User: I have a 66-residue minibinder aimed at a BrnT family toxin from Alphaproteobacteria. How does the starting design sit on it?

Target sequence: MKIGFDEAKSERNRRERGFGFELAYQFDFETAVIVPDDRCNYGEERSRAFGRIVGLPFCVVFTMRSGVLRVISMRRVHIKEAKAHGI

Starting binder: DEEEEEELEGYSIEEQIMIRALKKIARFMKAGDYERMERYAEKYKKFNGALFDKYYERVMKKVLAQ

Co-folded model of the target and the binder:
Amino acid sequence: MKIGFDEAKSERNRRERGFGFELAYQFDFETAVIVPDDRCNYGEERSRAFGRIVGLPFCVVFTMRSGVLRVISMRRVHIKEAKAHGI
Amino acid sequence: DEEEEEELEGYSIEEQIMIRALKKIARFMKAGDYERMERYAEKYKKFNGALFDKYYERVMKKVLAQ
Repeated sequence: MKIGFDEAKSERNRRERGFGFELAYQFDFETAVIVPDDRCNYGEERSRAFGRIVGLPFCVVFTMRSGVLRVISMRRVHIKEAKAHGI
Repeated sequence: DEEEEEELEGYSIEEQIMIRALKKIARFMKAGDYERMERYAEKYKKFNGALFDKYYERVMKKVLAQ
């Protein structure tokens, strides 16, 4: 699977949350619960994937472009939220 | 799980991920599942080779001694 992302956004995530978007390479998309992300007008369809990296829950906001999964944002998910999304 | 989360309190998230990954690698090795062991080792060494090298011996020694 090919993954892409904006370097500046990834570096901002690293400063704010302690990890960059390259962590998405470790995310288990095959078992993730994926829902549409229709919170705002994006001009392009986005999805939220709730899943895990070695048992730790994360949420990845992404879009598909020409066979490449583009990471838009990524954050940790706490146990209560993970259970609410069935992961 | 909850006990593992408490054990790893104070580590950065990337360190927590690496230590968890190395525990999985050691468990695959003990189970004789060398295909998964090698796949995970390659994946996580590529993720962060410095952290992989930093924690490898400690985690392997701990898990394999059990």

Expert: All structures and binding effects here are model predictions, not experimental findings. The binder uses its second and third helices. From the second, I13 rests on target F19, F58 and R76, and I17 on target L23, I53, V54 and F58. Binder E14 touches target F19 and forms a salt bridge with target R14, but lies near the target's similarly charged E22. Binder R20 hydrogen-bonds to the backbone of target V54 and lies against V54 and L56. From the third helix, K43, Y44 and F47 gather around target Q26, with Y44 also reaching V54 and F47 reaching L23.

The best design so far, initially this one, is the reference on which each variant's replacements are made.

User: Is the combination E5Q, R20N, Y44W and F47L bad news for binding?

Expert: Yes, binding is predicted to be far weaker. Binder N20 keeps the backbone hydrogen bond but no longer reaches target L56. L47 loses target L23, and binder I17 slips off I53 and V54. W44 retains its partners and Q5 settles against target I79. Thinner hydrophobic packing may explain the loss, though no single replacement can be blamed.

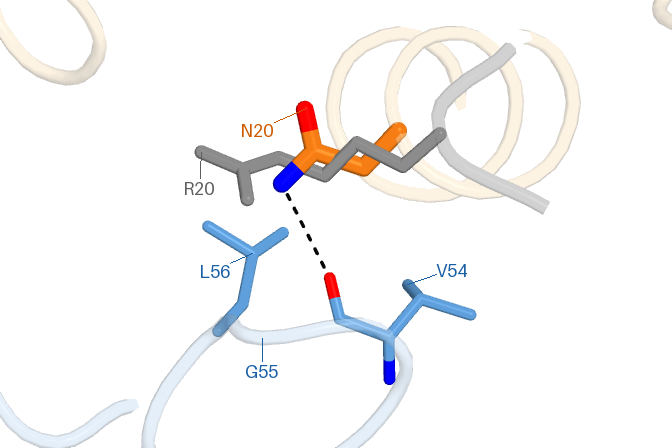
R20N beside target V54, G55 and L56, with the old side chain gray, the new one orange and the target's residues blue. These views use one predicted model apiece and draw its polar contacts as dashes; the discussion ignores those that don't recur across predictions.

User: I'm thinking about E5T, E14G, I17T and F47Y. Worth it?

Expert: Probably not; predicted binding falls steeply, and the binder has no reliable placement. Threonine would put a hydroxyl in the hydrophobic patch that binder I17 covers, while glycine removes the salt bridge and tends to destabilize helices. Either could contribute.

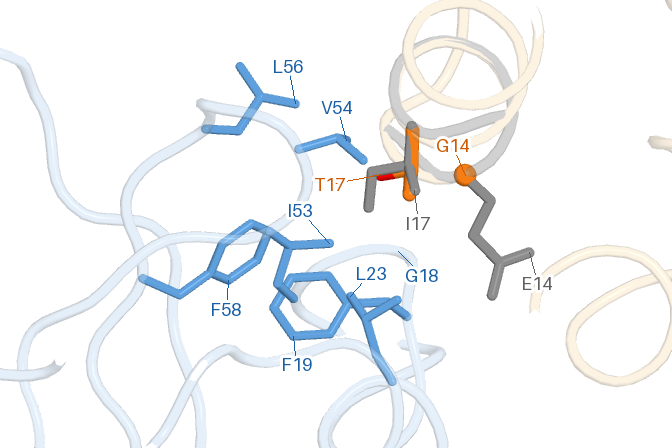
I17T and E14G laid onto the reference pose, near target F19, L23, I53, V54 and F58.

User: What do E14H, Q16I, I17L and F47Y do to affinity?

Expert: They lower predicted affinity sharply. The docking is too uncertain to describe new contacts. Binder Q16 only grazes target L56 in the reference, but the other replacements alter the salt bridge and both side chains on target L23, so the cause stays open.

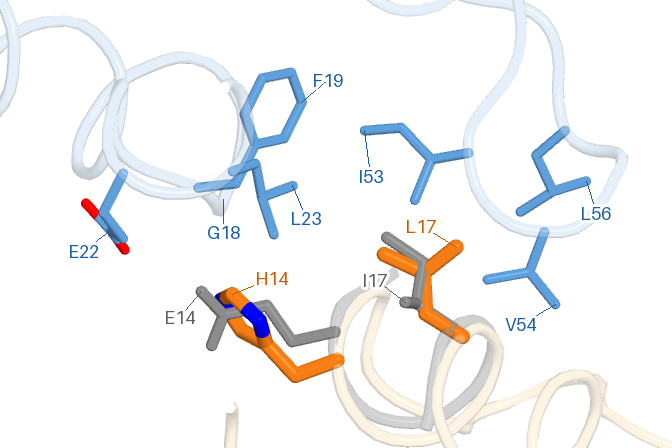
I17L and E14H with target F19, E22, L23, I53 and V54.

User: Is binding lower or higher after I17N, R20E, K24F and K43V?

Expert: Much lower in the prediction, with no dependable pose. Asparagine is a polar substitute for binder I17, and glutamate cannot donate the hydrogen bond that arginine can. Both plausibly suit the surface around target V54 poorly.

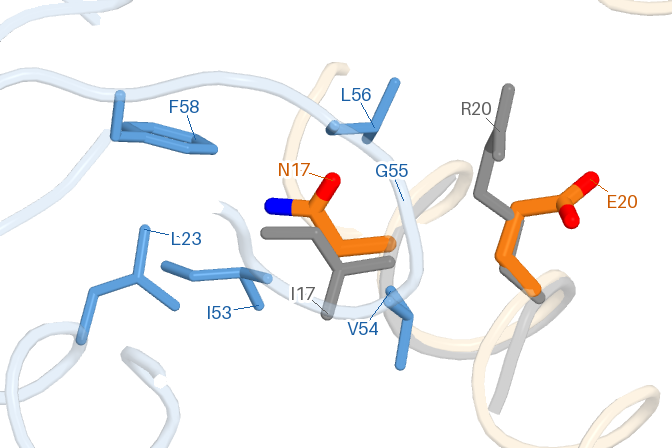
I17N and R20E overlaid on the reference pose, with target L23, I53, V54, L56 and F58.

User: What do E4L and I13T do to the strength of the complex?

Expert: They are predicted to strengthen it, and this variant becomes the reference. Binder T13 keeps isoleucine's contacts with target F19, F58 and R76 and adds a hydrogen bond to R76. Binder Q16 now bonds to R76 too, and E5 meets target I79, while F47 lets go of Q26.

Threonine's methyl and hydroxyl seem suited to a spot where aromatic rings meet an arginine. Position 4 has no lasting target contact before or after, but an indirect contribution from L4 remains possible.

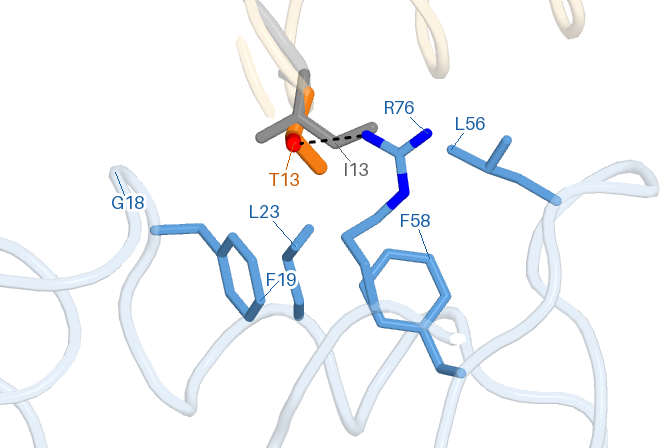
I13T among target F19, F58 and R76.

User: Does binding survive E14L intact?

Expert: Yes, predicted binding is about the same, and the reference keeps E14. Leucine gives up the salt bridge to target R14, removes the like charge near E22 and leans on F19, effects that may cancel. Meanwhile, binder F47 regains target Q26 and K43 loses it.

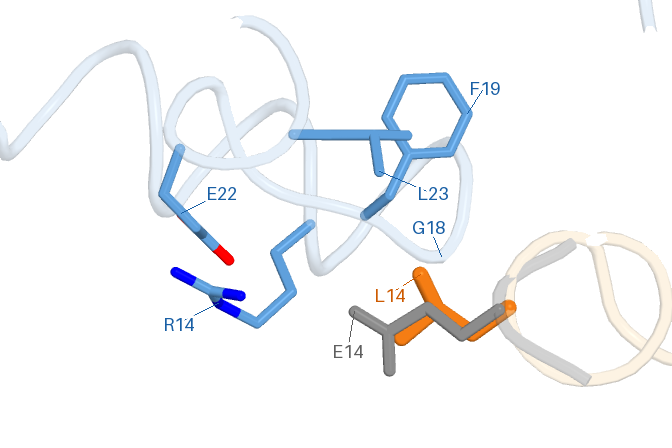
E14L near target R14, F19, E22 and L23.

User: Are E14D and Q16E bad news for the complex?

Expert: Yes, a large loss of binding is predicted. The shorter binder D14 loses the salt bridge to target R14 yet stays near E22. Binder E16 turns the hydrogen bond with target R76 into a salt bridge, but the binder shifts and E5 leaves target I79. A new charge pair evidently need not improve the whole interface.

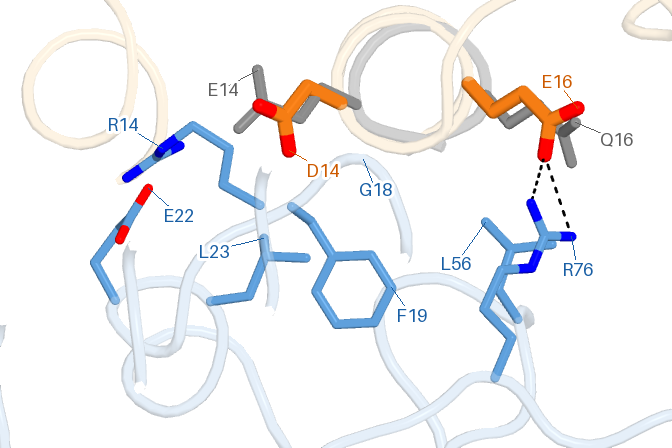
E14D and Q16E with target R14, F19, E22 and R76.

User: Would E2L, K24A, K43R and A50E be worth making?

Expert: Probably, yes. A gain in binding is predicted, and this becomes the reference. Where lysine only lay against target Q26, binder R43 also hydrogen-bonds to it, as suits a guanidinium group with several donors. Binder A24 drops a faint contact with target V54, and positions 2 and 50 stay clear of the target. R43 is the most visible explanation, but its effect is not isolated.

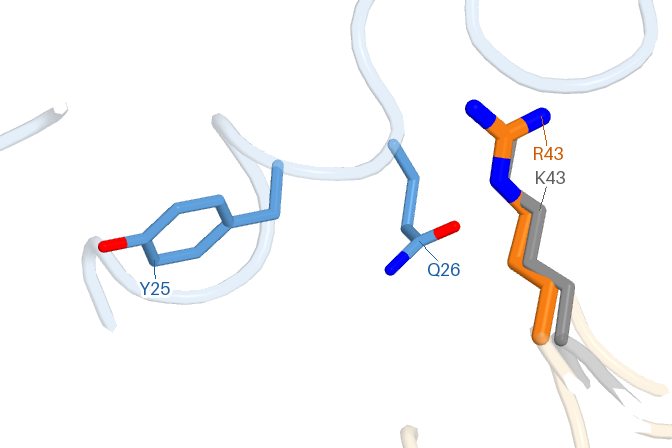
K43R beside target Y25 and Q26.

User: How does affinity respond to T13W, I17V, R20M and Y44N?

Expert: Predicted affinity drops greatly, and no convincing arrangement emerges. Tryptophan would crowd the site where binder T13 bonds to target R76. The other replacements all alter side chains resting on target V54, and methionine cannot supply R20's hydrogen bond.

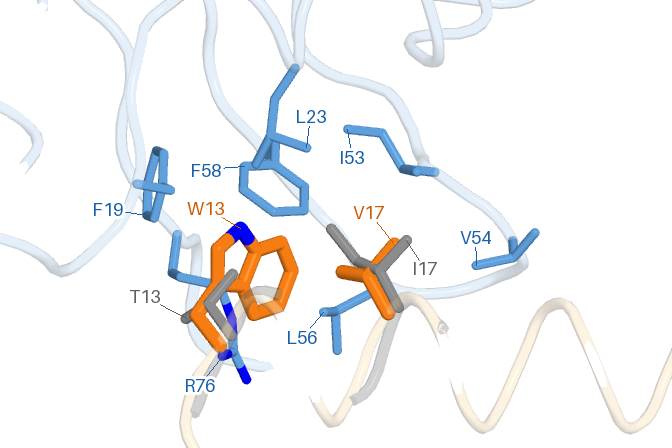
T13W and I17V superimposed on the reference pose, with target F19, L23, V54, F58 and R76.

User: With E14V, Q16N, R43H and F47L, is binding lower or higher?

Expert: Far lower, according to the prediction, and the binder's position is unresolved. The shorter N16 and H43 might fall short of their hydrogen-bonding partners, target R76 and Q26. The salt bridge and the aromatic ring on target L23 go as well.

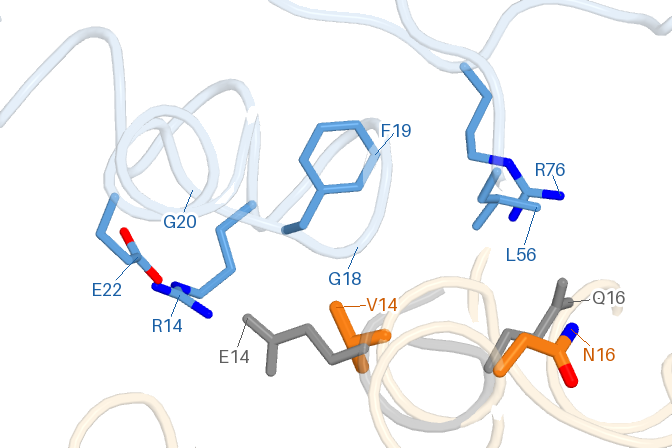
E14V and Q16N laid onto the reference pose, near target R14, F19, E22 and R76.

User: What happens to the strength of the complex with R20P and R43V?

Expert: It is predicted to weaken greatly, leaving no trustworthy pose. Neither new side chain can hydrogen-bond as the arginines do to target V54 and Q26. Proline may also kink the binder's second helix.

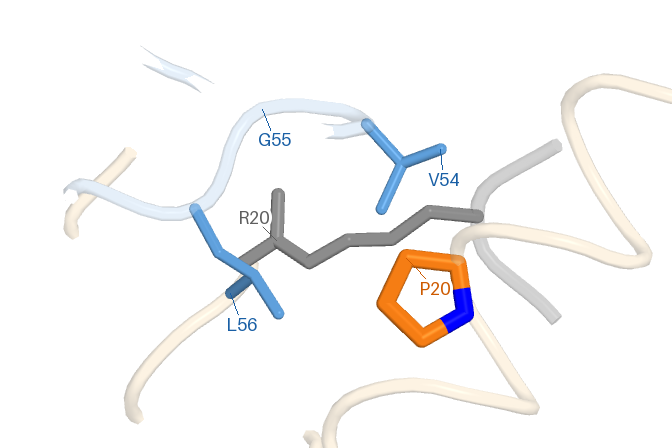
R20P next to target V54, G55 and L56.

User: Does binding come through T13W and I17F intact?

Expert: No, predicted binding is much weaker, with no clear docking. Binder T13 and I17 sit a helical turn apart and share target F58. Two large aromatic side chains there may hold the helix off the surface, so more hydrophobic bulk is no guarantee of better packing.

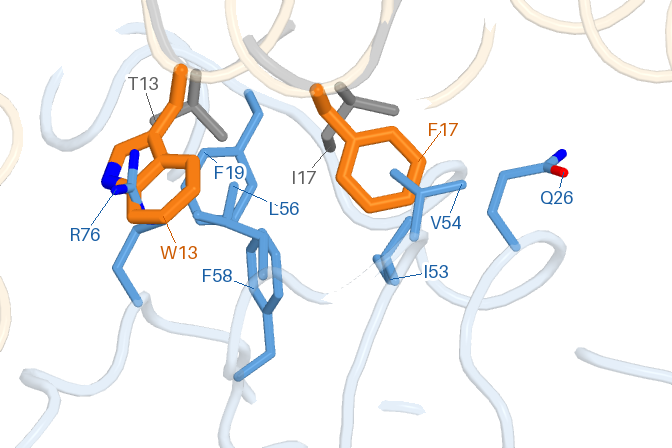
I17F and T13W overlaid on the reference pose, with target F19, I53, V54, F58 and R76.

User: Is it bad news if the binder takes E14W, R43T, Y44H and F47R?

Expert: Yes, very bad for predicted binding, and the placement is uncertain. The binder's third helix has its whole contact face rewritten, with a charge replacing the ring on target L23. A bulky tryptophan also replaces the salt-bridging glutamate, so the effects cannot be separated.

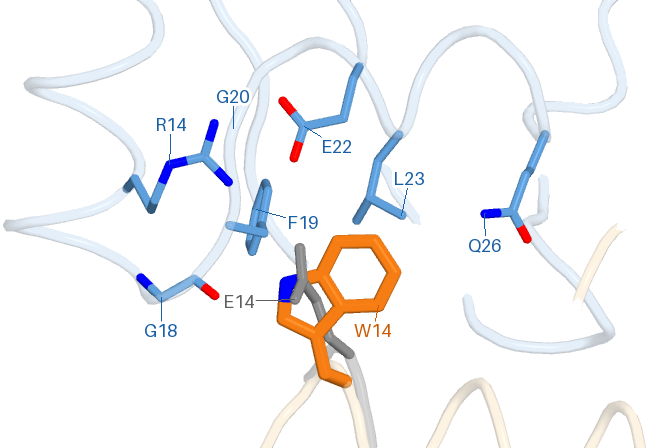
E14W with target R14, F19, E22, L23 and Q26.

User: How about E5D, I17Y, R20Y and R43D? Worth it?

Expert: Probably not; binding is expected to fall a long way, and no firm pose is found. Binder E5 only brushes target I79 in the reference. Likelier problems are the bulky tyrosines beside target V54 and the loss of both arginines' hydrogen bonds.

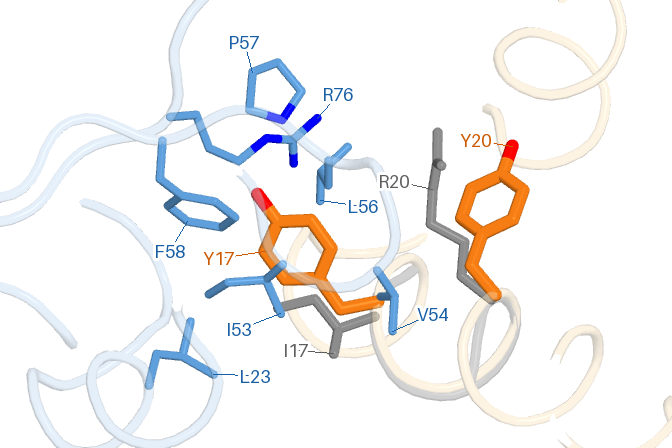
I17Y and R20Y superimposed on the reference pose, near target L23, I53, V54, L56 and F58.

User: What do E5Q, E14G, Y44M and F47M do to affinity?

Expert: They lower it substantially in the prediction, without a credible pose. Flexible methionines may be poor substitutes for the binder's flat rings against target L23, Q26 and V54, although the glycine in the second helix could also be responsible.

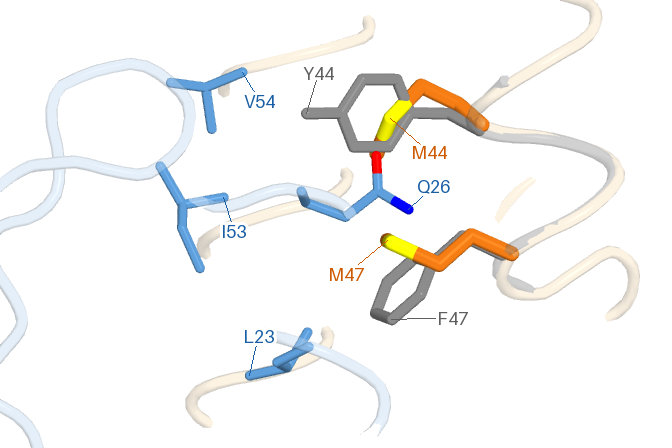
F47M and Y44M laid onto the reference pose, with target L23, Q26, I53 and V54.

User: On the current reference, is binding lower or higher after E14L?

Expert: Higher, as predicted on this background, and L14 is carried forward. Leucine again trades away the salt bridge to target R14 and the like charge near E22, but now lies against both F19 and L23. That extra packing may be why a previously neutral replacement helps. The contacts do not show how the intervening replacements allow it.

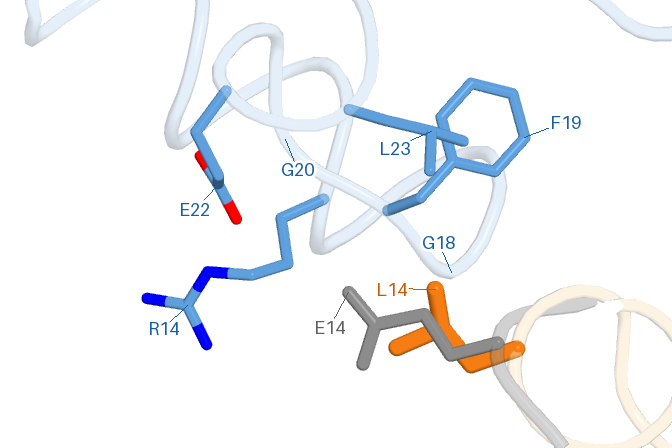
E14L among target R14, F19, E22 and L23.

User: What do A21F and A31K do to the strength of the complex?

Expert: They weaken it greatly in the prediction, and the binder finds no settled position. Binder A21 just skims target V54, so a phenyl ring may have no room there. A31 makes no regular target contact, but lysine could affect the binder's own fold.

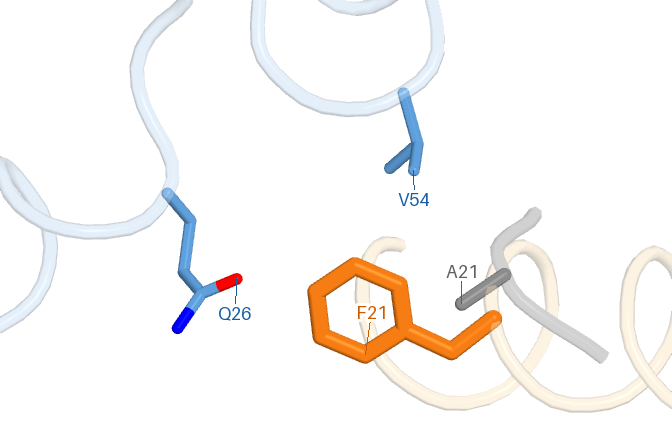
A21F near target Q26 and V54.

User: Does binding survive I17L, R20K, R43Q and Y44R intact?

Expert: No, it is predicted to weaken severely. Binder L17 keeps isoleucine's partners and adds target L56. K20 lies along target V54, G55 and L56 but lacks the backbone hydrogen bond. Q43 disengages, whereas R43 in this reference bonds to target Q26 and the backbone of Y25. Binder R44 bonds to Q26 but gives up tyrosine's packing on it and V54. The lost hydrogen bonds and ring packing plausibly outweigh the additions.

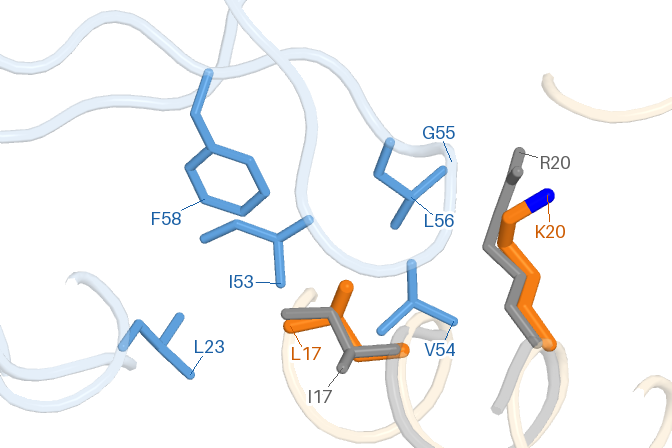
I17L and R20K with target L23, I53, V54, G55, L56 and F58.

User: Are I17V and K23I bad news for binding?

Expert: No, neither good nor bad: predicted binding is about level, so the reference stays. The smaller binder V17 keeps target L23, I53 and V54 but loses F58, while F47 picks up target E22. Binder position 23 stays off the target with either side chain. Valine appears tolerable, at least in this pairing.

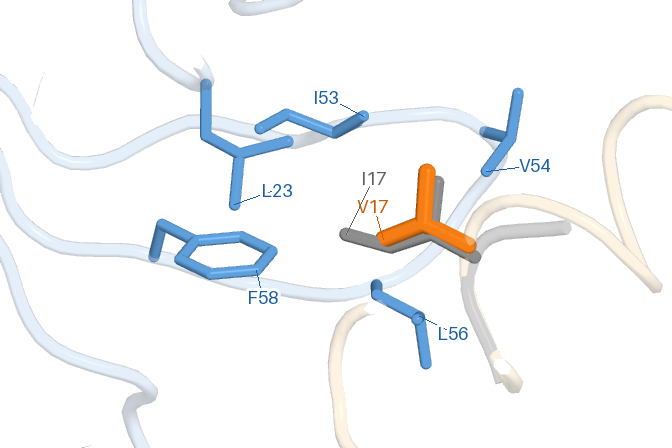
I17V beside target L23, I53, V54 and F58.

User: Which design is best overall, and what does this target want?

Expert: The best carries E2L, E4L, I13T, E14L, K24A, K43R and A50E. It is predicted to bind far better than the start, with a confidently modelled interface.

Final binder: DLELEEELEGYSTLEQIMIRALKAIARFMKAGDYERMERYAERYKKFNGELFDKYYERVMKKVLAQ

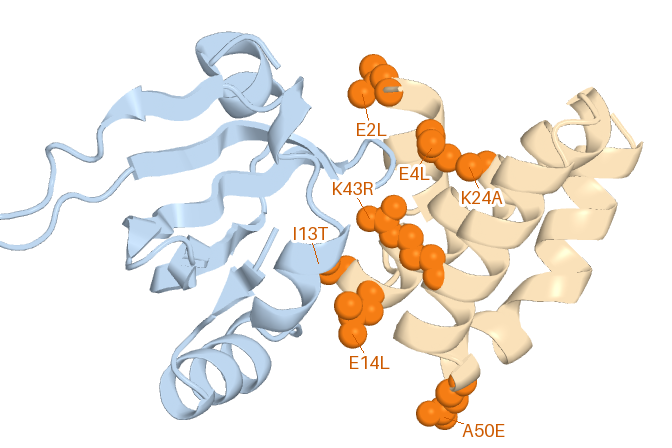
The whole final complex, with the target pale blue, the binder pale orange and the side chains that differ from the start as orange spheres.

The predictions favor compact aliphatic side chains on the target's hydrophobic patch. Isoleucine at binder position 17 covers L23, I53, V54 and F58, and leucine at 14 helps when it reaches both F19 and L23. Around that patch they favor hydrogen bonds: binder T13 and Q16 to target R76, binder R20 to the V54 backbone, and binder R43 to Q26 and the Y25 backbone. The binder's aromatic Y44 and F47 complete the cover of target Q26, V54 and L23.

They argue against large rings at binder positions 13, 17 and 21, polar residues at 17, glycine or proline in the second helix, and shortening the arginine at 20 or 43. The aromatic pair on the third helix also looks best kept. These cautions come from combined replacements, so they are firmer as a pattern than for any single residue.